Substitutions in a nanobody against a DUF721 domain-containing protein

The target is a DUF721 domain-containing protein from Bacteroidia, possibly just one domain of it. All structures and binding outcomes here are predictions from computer modelling, not measurements.

Target sequence: MAGTNERKLGDLIKEFIRNHRLEDKITETRIMSSWEKVMGSSIALYTDHISIRKRTLIVKLRSSVLRNELHYAKKKIIRMINEELGTEAIDEVDFR

Starting nanobody: QVQLVESGGGLVQAGGSLRLSCAVSGRTSRINIMGWFRQAPGKEREFVAGIGVEGGTTYVADSAKGRFTISRDNAKNSVYLQMDSLKPEDTALYYCAASTSFNSLGIKDAGSYNYWGQGTQVTVSS

Computed backbone of the complex, before any changes:
């Protein structure tokens, strides 16, 4: 990834500021779209509600089996969701 | 991009034990659920055992409950199937399978799996 080493500090600061503000502005529809892209349509069908509050991705799932299983993958899910959103929007996931 | 290599098959007498191993290589970080399937000649491939995301919940087919145990060693990128109290009807080609899906509800469905090994033969004599 040779190109990433040439990034200016100013660009990184702008991305950090954008990340913080995106937490406040991301709509439920955009979050659901990113969730479906990362987790697949089958898990999206089991998802009743999804939102971001205070850097926590809040996910209401219809299946207790999926809630229990996805708990093991929280760190991985955080990384993949942030990559899809293009910003460090979350640092925690709460399955309800 | 992901390769699965099974080992540990062989010939064993009824009542005996075997331990199958599946070594996963390549882009292993994309793998979420894993399973073991088997296929006897003239029969459809059937689910044997599966293990959830990051070594979560294990699943075992009714025909194998109490006899087979699946486990995962994330450090070695390997999945194991301990087979005890083997019966002649366990004779089959055993396949390791892996999926990029997070959805463990489909763990028993062969269609949920993106990657398959070439199989290792298990033959149980009476």
């Amino acid at each position: 990834m040779a190109g990433t080493n040439e990034r200016k500090l100013g660009d990184l600061i702008k991305e950090f500021i954008r990340n913080h503000r995106l937490e406040d502005k991301i709509t439920e529809t955009r979050i659901m779209s990113s969730w479906e892209k990362v987790m697949g349509s089958s898990i999206a069908l089991y998802t009743d509600h999804i939102s971001i509050r205070k850097r926590t991705l809040i996910v209401k799932l219809r299946s207790s089996v999926l809630r229990n299983e996805l708990h093991y993958a929280k760190k991985k899910i955080i990384r993949m969701i942030n990559e899809e959103l293009g910003t460090e929007a979350i640092d925690e996931v709460d399955f309800r | 991009q992901v390769q699965l290599v099974e080992s540990g098959g062989g010939l064993v007498q009824a009542g005996g034990s075997l331990r199958l191993s599946c070594a996963v290589s390549g882009r292993t970080s994309r793998i979420n659920i894993m399973g073991w399937f088997r296929q006897a000649p003239g029969k459809e491939r059937e689910f044997v055992a599966g293990i959830g995301v990051e070594g979560g919940t294990t699943y075992v087919a009714d025909s194998a409950k109490g006899r087979f145990t699946i486990s995962r060693d994330n450090a070695k990128n390997s999945v194991y199937l301990q087979m005890d109290s083997l019966k002649p009807e366990d004779t089959a080609l055993y396949y390791c399978a892996a999926s990029t899906s997070f959805n463990s509800l489909g763990i028993k469905d062969a269609g949920s799996y993106n990657y398959w090994g070439q199989g290792t033969q298990v033959t149980v004599s009476s």

Numbering runs sequentially along each chain, not by an antibody scheme. The starting design sits on a helical surface. Its CDR1 loop hydrogen-bonds to target Lys76, CDR2 lies against target Glu69, Tyr72 and Ala73, and CDR3 covers a largely hydrophobic patch. Each trial alters the current lead, the best design so far.

Trial 1. Binder Asn32 hydrogen-bonds to target Lys76, and Gly52 grazes target Glu69. If p.Asn32Asp/p.Gly52Ile were made, would predicted binding suffer?

Result: Yes, severely, so the starting design stays. No reliable pose emerges. A branched isoleucine may not fit the glycine's space, but neither substitution can be singled out.

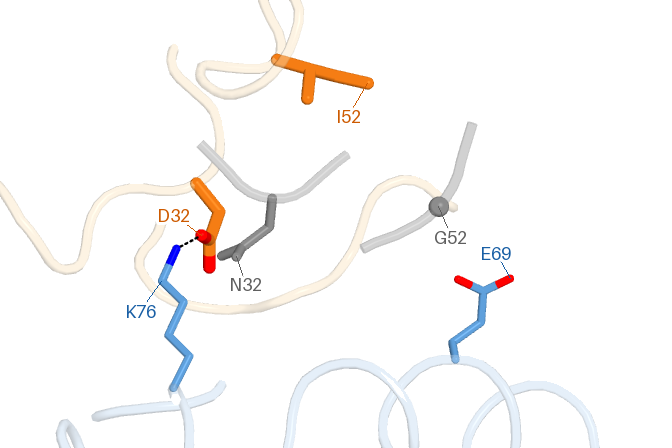
The p.Asn32Asp/p.Gly52Ile sites near target Glu69 and Lys76, with old side chains gray, new ones orange and target residues blue. Each close-up shows one of several predicted models, with close polar atoms joined by dashes; the text follows the consensus of the predictions, so the two can differ.

Trial 2. The backbone of binder Ser29 bonds to target Lys76, and Ser104 rests against target Glu69. What is the impact of p.Ser29Asp/p.Ser104Val on predicted binding strength?

Result: It increases, and this becomes the current lead. Both contacts persist. Aspartate may complement the nearby lysine's charge, or valine may bury more surface.

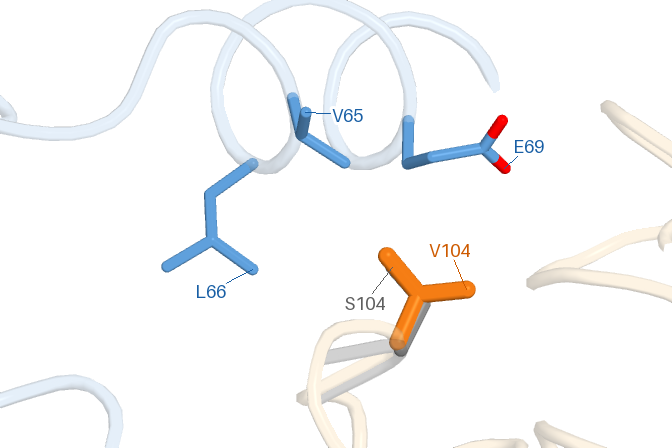
p.Ser104Val beside target Val65, Leu66 and Glu69.

Trial 3. Binder Glu54 lies against target Tyr72 and Ala73 and forms a salt bridge with Lys76, while Gly56 brushes target Glu69 and Tyr72. Which way does predicted affinity move with p.Glu54Trp/p.Gly56Ser?

Result: Sharply downward, and the pair is dropped. Trp54 keeps only Tyr72, which Ser56 skims, and binder Thr57 loses its backbone bond to Glu69. Losing the charge pair and disturbing the loop probably both matter.

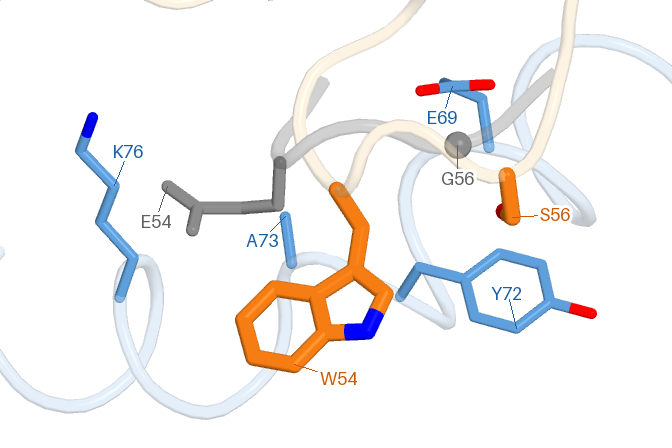
p.Glu54Trp/p.Gly56Ser with target Glu69, Tyr72, Ala73 and Lys76.

Trial 4. Starting from those same contacts, would p.Glu54Gly/p.Gly56Leu hurt predicted binding?

Result: Yes, and the current lead stands. Leu56 settles against target Tyr72, but Gly54 makes only faint contact, and the backbone bond to target Glu69 shifts from binder Thr57 to Val53. The new packing apparently cannot replace what glutamate supplied.

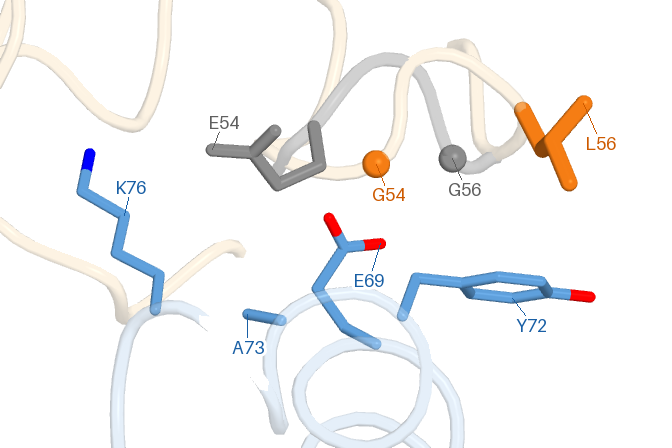
p.Glu54Gly/p.Gly56Leu with target Glu69, Tyr72, Ala73 and Lys76.

Trial 5. Binder Asp29 bonds through its backbone to target Lys76, and Gly52 lightly meets target Glu69. How does p.Asp29His/p.Gly52Arg affect predicted binding strength?

Result: It falls steeply, so neither is kept. His29 retains the backbone bond, and Arg52 reaches target Tyr72 and forms a salt bridge with Glu69. However, binder Val53 loses target Ala73, and binder Glu54 loses Tyr72 and its salt bridge, suggesting that arginine displaces its neighbours.

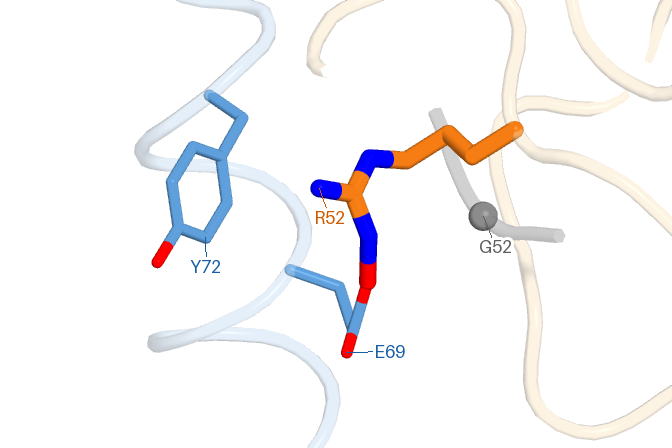
p.Gly52Arg beside target Glu69 and Tyr72.

Trial 6. Binder Thr57 hydrogen-bonds to target Glu69, and Phe102 nestles among target Met39, Leu70, Ala73, Ile77 and Met80. Where does predicted affinity go with p.Thr57Ser/p.Phe102Leu?

Result: Far downward, and the pair is discarded. Ser57 preserves the bonds, but Leu102 holds only Met39, and binder Ile31 and Glu54 lose their links to target Lys76. Leucine seems too small for this pocket.

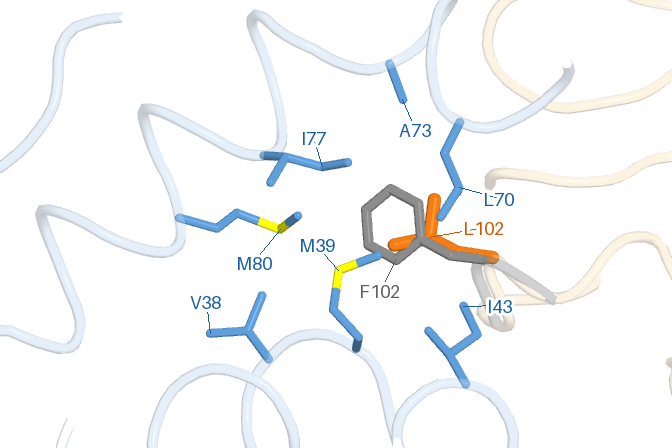
p.Phe102Leu among target Val38, Met39, Ile43, Leu70, Ala73, Ile77 and Met80.

Trial 7. Binder Asp29 has its backbone bond to target Lys76, and Leu105 sits against target Tyr46, Val65 and Leu66. Would predicted binding suffer with p.Asp29Gln/p.Leu105Phe?

Result: Yes, so the current lead is unchanged. All these contacts survive and Phe105 adds target Ser63, so contacts do not explain the decline. The ring may fit less well, or the charge at 29 may be missed.

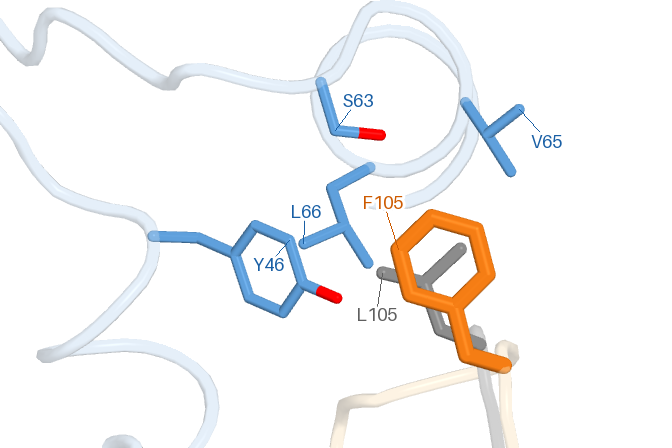
p.Leu105Phe with target Tyr46, Ser63, Val65 and Leu66.

Trial 8. Binder Thr57 bonds to target Glu69, while Gly106 has no lasting contact. What does p.Thr57Ser/p.Gly106Leu do to predicted binding strength?

Result: It rises, and both are carried forward. Ser57 keeps its bonds and Leu106 grazes target Ser42. Binder Val53 gains a backbone bond to Glu69, though Glu54 loses its salt bridge. The source of the gain is unclear, but tolerance of Ser57 points to Leu102 as the problem in trial 6.

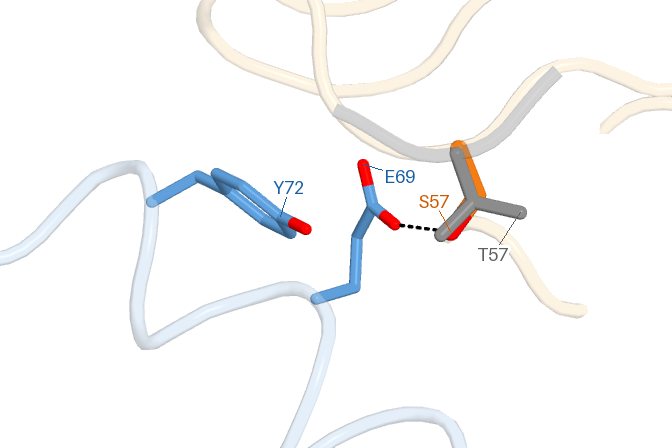
p.Thr57Ser near target Glu69 and Tyr72.

Trial 9. Binder Gly52 skims target Glu69, and Thr100 makes no consistent contact. In which direction does p.Gly52Ala/p.Thr100Asn move predicted affinity?

Result: It stays about level, and the pair is not adopted. Neither residue adds contacts. Binder Glu54 regains its salt bridge to target Lys76 and Tyr59 bonds to target Glu69, while Val53 and Ser57 lose their backbone bonds and Val53 leaves target Ala73. These changes plausibly cancel.

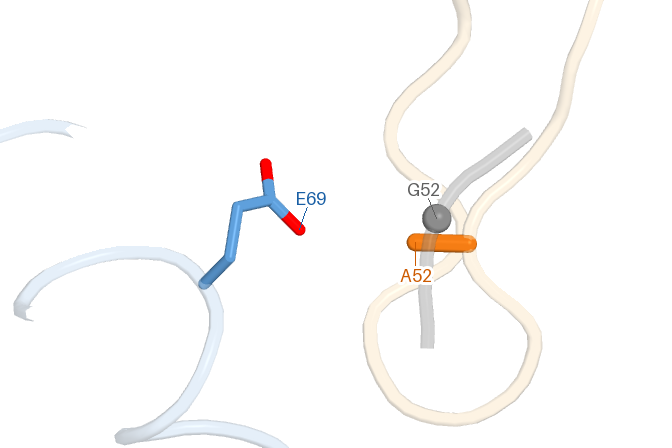
p.Gly52Ala beside target Glu69.

Trial 10. Binder Asn32 bonds to target Lys76, and Phe102 touches that lysine as well as its hydrophobic pocket. If p.Asn32Asp/p.Phe102Leu were made, would predicted binding weaken?

Result: Yes, greatly, and both are set aside. Asp32 forms a salt bridge with Lys76, but Leu102 again keeps only target Met39, and binder Ile31 and Val53 lose backbone bonds. A new charge pair seemingly cannot offset an underfilled pocket.

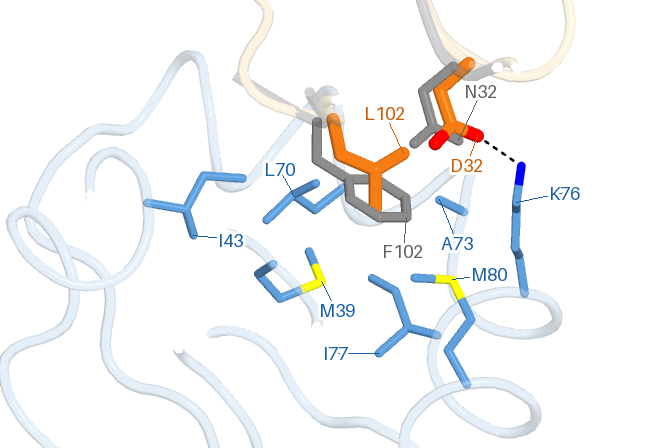
p.Asn32Asp/p.Phe102Leu with target Lys76 and neighbours including Met39, Leu70, Ile77 and Met80.

Trial 11. Binder Gly52 brushes target Glu69, and Gly55 has no regular partner. What is the effect of p.Gly52Ala/p.Gly55Ser on predicted binding strength?

Result: It increases, making this the current lead. Ser55 hydrogen-bonds to Glu69 and rests on target Tyr72, while the rest of CDR2 rearranges as in trial 9. Since that trial also had Ala52 and gained nothing, the serine is the likelier contributor.

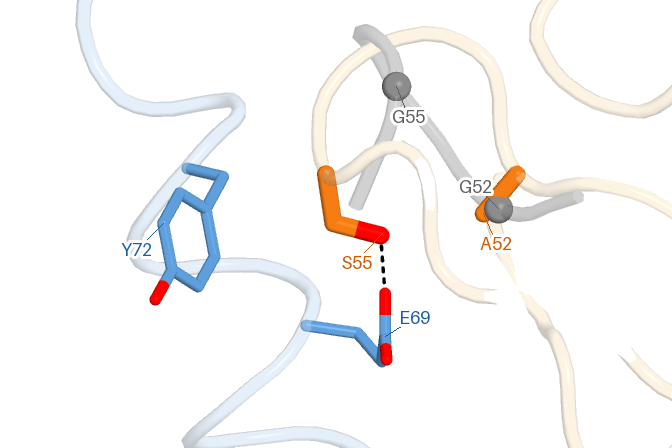
p.Gly52Ala/p.Gly55Ser with target Glu69 and Tyr72.

Trial 12. Binder Glu54 contacts target Tyr72 and Ala73 and pairs with Lys76, while Phe102 fills its pocket. Which way does predicted affinity move with p.Glu54Met/p.Phe102Gln?

Result: Steeply downward, so neither is retained. Met54 loses Lys76, as does the backbone of binder Ile31, and Gln102 touches only target Met39. A polar amide is probably ill suited to such nonpolar surroundings.

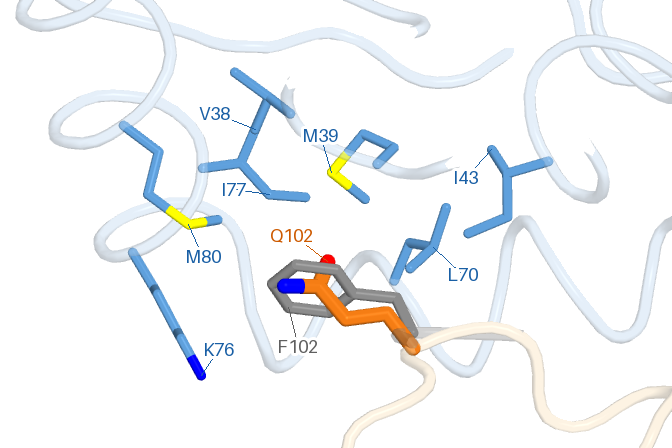
p.Phe102Gln among target Val38, Met39, Ile43, Leu70, Lys76, Ile77 and Met80.

Trial 13. Binder Glu54 has the same contacts, and Tyr59 hydrogen-bonds to target Glu69. Would p.Glu54Ile/p.Tyr59His harm predicted binding?

Result: Yes, and the current lead remains. Ile54 keeps target Tyr72 and Ala73 but not Lys76, His59 has no stable contact, and binder Ile31 loses its backbone bond. Hydrophobic packing alone appears not to compensate for these polar links.

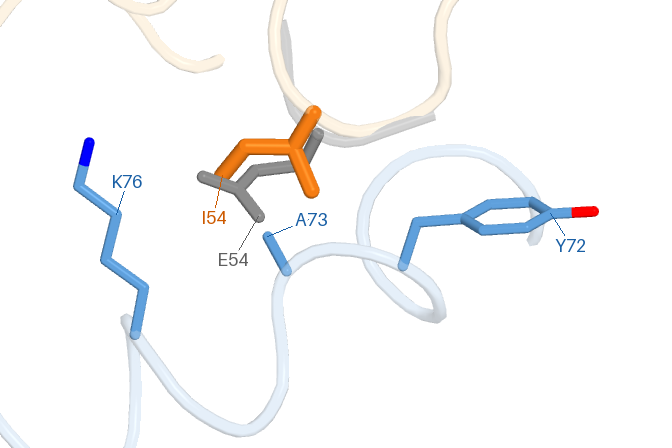
p.Glu54Ile with target Tyr72, Ala73 and Lys76.

Trial 14. Binder Phe102 occupies the pocket, and Asn103 bonds to target Ser42 and leans on Ile43. How does predicted binding strength respond to p.Phe102Leu/p.Asn103Leu?

Result: It drops heavily, and the pair is rejected. No dependable pose is found. Removing a hydrogen-bonding group may compound the poor fit of Leu102.

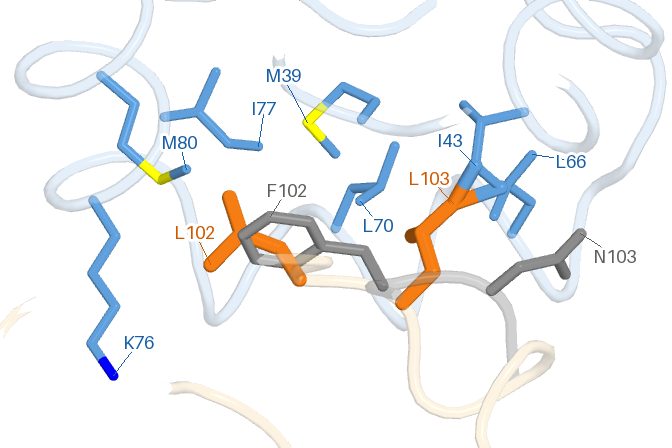
p.Phe102Leu/p.Asn103Leu with target residues including Met39, Ile43, Leu66 and Leu70.

Trial 15. Binder Ser57 bonds to target Glu69, and Phe102 sits in its pocket. Where does p.Ser57Gly/p.Phe102Gly take predicted affinity?

Result: Far downward, leaving the current lead in place. The modelled pose is too uncertain to read, but glycines supply neither a hydroxyl nor a pocket-filling ring, a likely explanation.

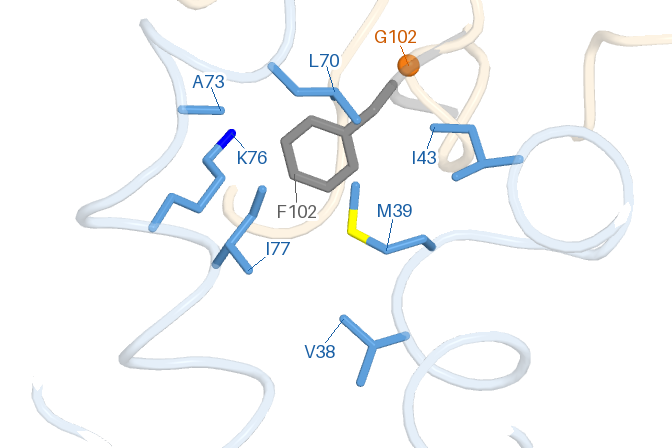
p.Phe102Gly among target residues including Met39, Leu70, Ala73 and Ile77.

Trial 16. Binder Ser101 grazes target Ser42, next to the pocket-bound Phe102. Would predicted binding suffer with p.Ser101Glu/p.Phe102Pro?

Result: Yes, badly, and neither is kept. Glu101 bonds to Ser42, but Pro102 reaches only target Met39 and Ile43, and binder Ile31 and Glu54 lose target Lys76. Proline's short ring presumably leaves most of the pocket empty.

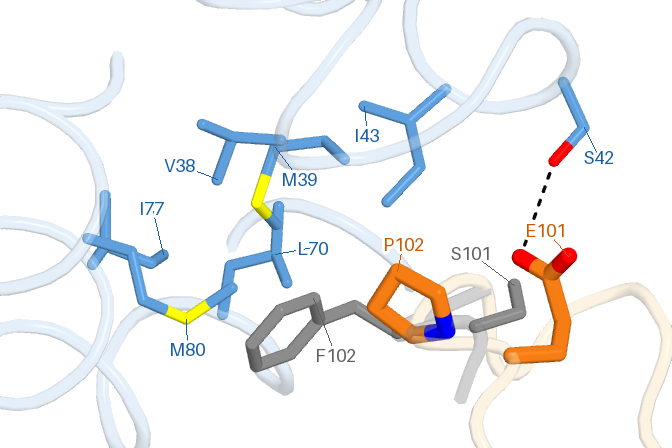
p.Ser101Glu/p.Phe102Pro with target Ser42 and neighbours including Met39, Ile43 and Leu70.

The best design comes from trial 11 and carries p.Ser29Asp/p.Gly52Ala/p.Gly55Ser/p.Thr57Ser/p.Ser104Val/p.Gly106Leu. It is predicted to bind far better than the start, with a confidently modelled interface.

Final nanobody: QVQLVESGGGLVQAGGSLRLSCAVSGRTDRINIMGWFRQAPGKEREFVAGIAVESGSTYVADSAKGRFTISRDNAKNSVYLQMDSLKPEDTALYYCAASTSFNVLLIKDAGSYNYWGQGTQVTVSS

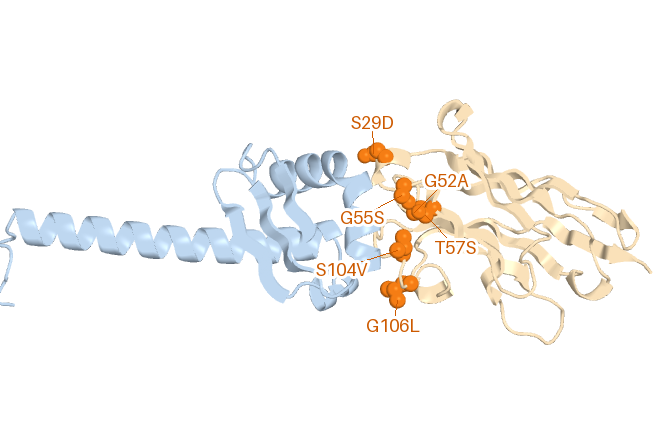
The final complex, with the target pale blue, the binder pale orange and side chains that differ from the start as orange spheres.

The predictions favor, above all, phenylalanine at binder position 102, in the pocket of target Met39, Leu70, Ala73, Ile77 and Met80. Every pair replacing it fares far worse. Around it, the best design has Asn103 bonding to target Ser42, Val104 against target Glu69, and Leu105 on target Tyr46, Val65 and Leu66.

Two charged target residues organize the rest. Lys76 takes hydrogen bonds from binder Asn32 and the backbone at 29 and 31, plus a salt bridge from Glu54. Glu69 is served by hydroxyls on binder Ser55, Ser57 and Tyr59. Although substitutions were only tried in pairs, the predictions favor keeping these polar partners, avoiding anything bulkier than alanine at 52, and not buying a new contact at the cost of established ones.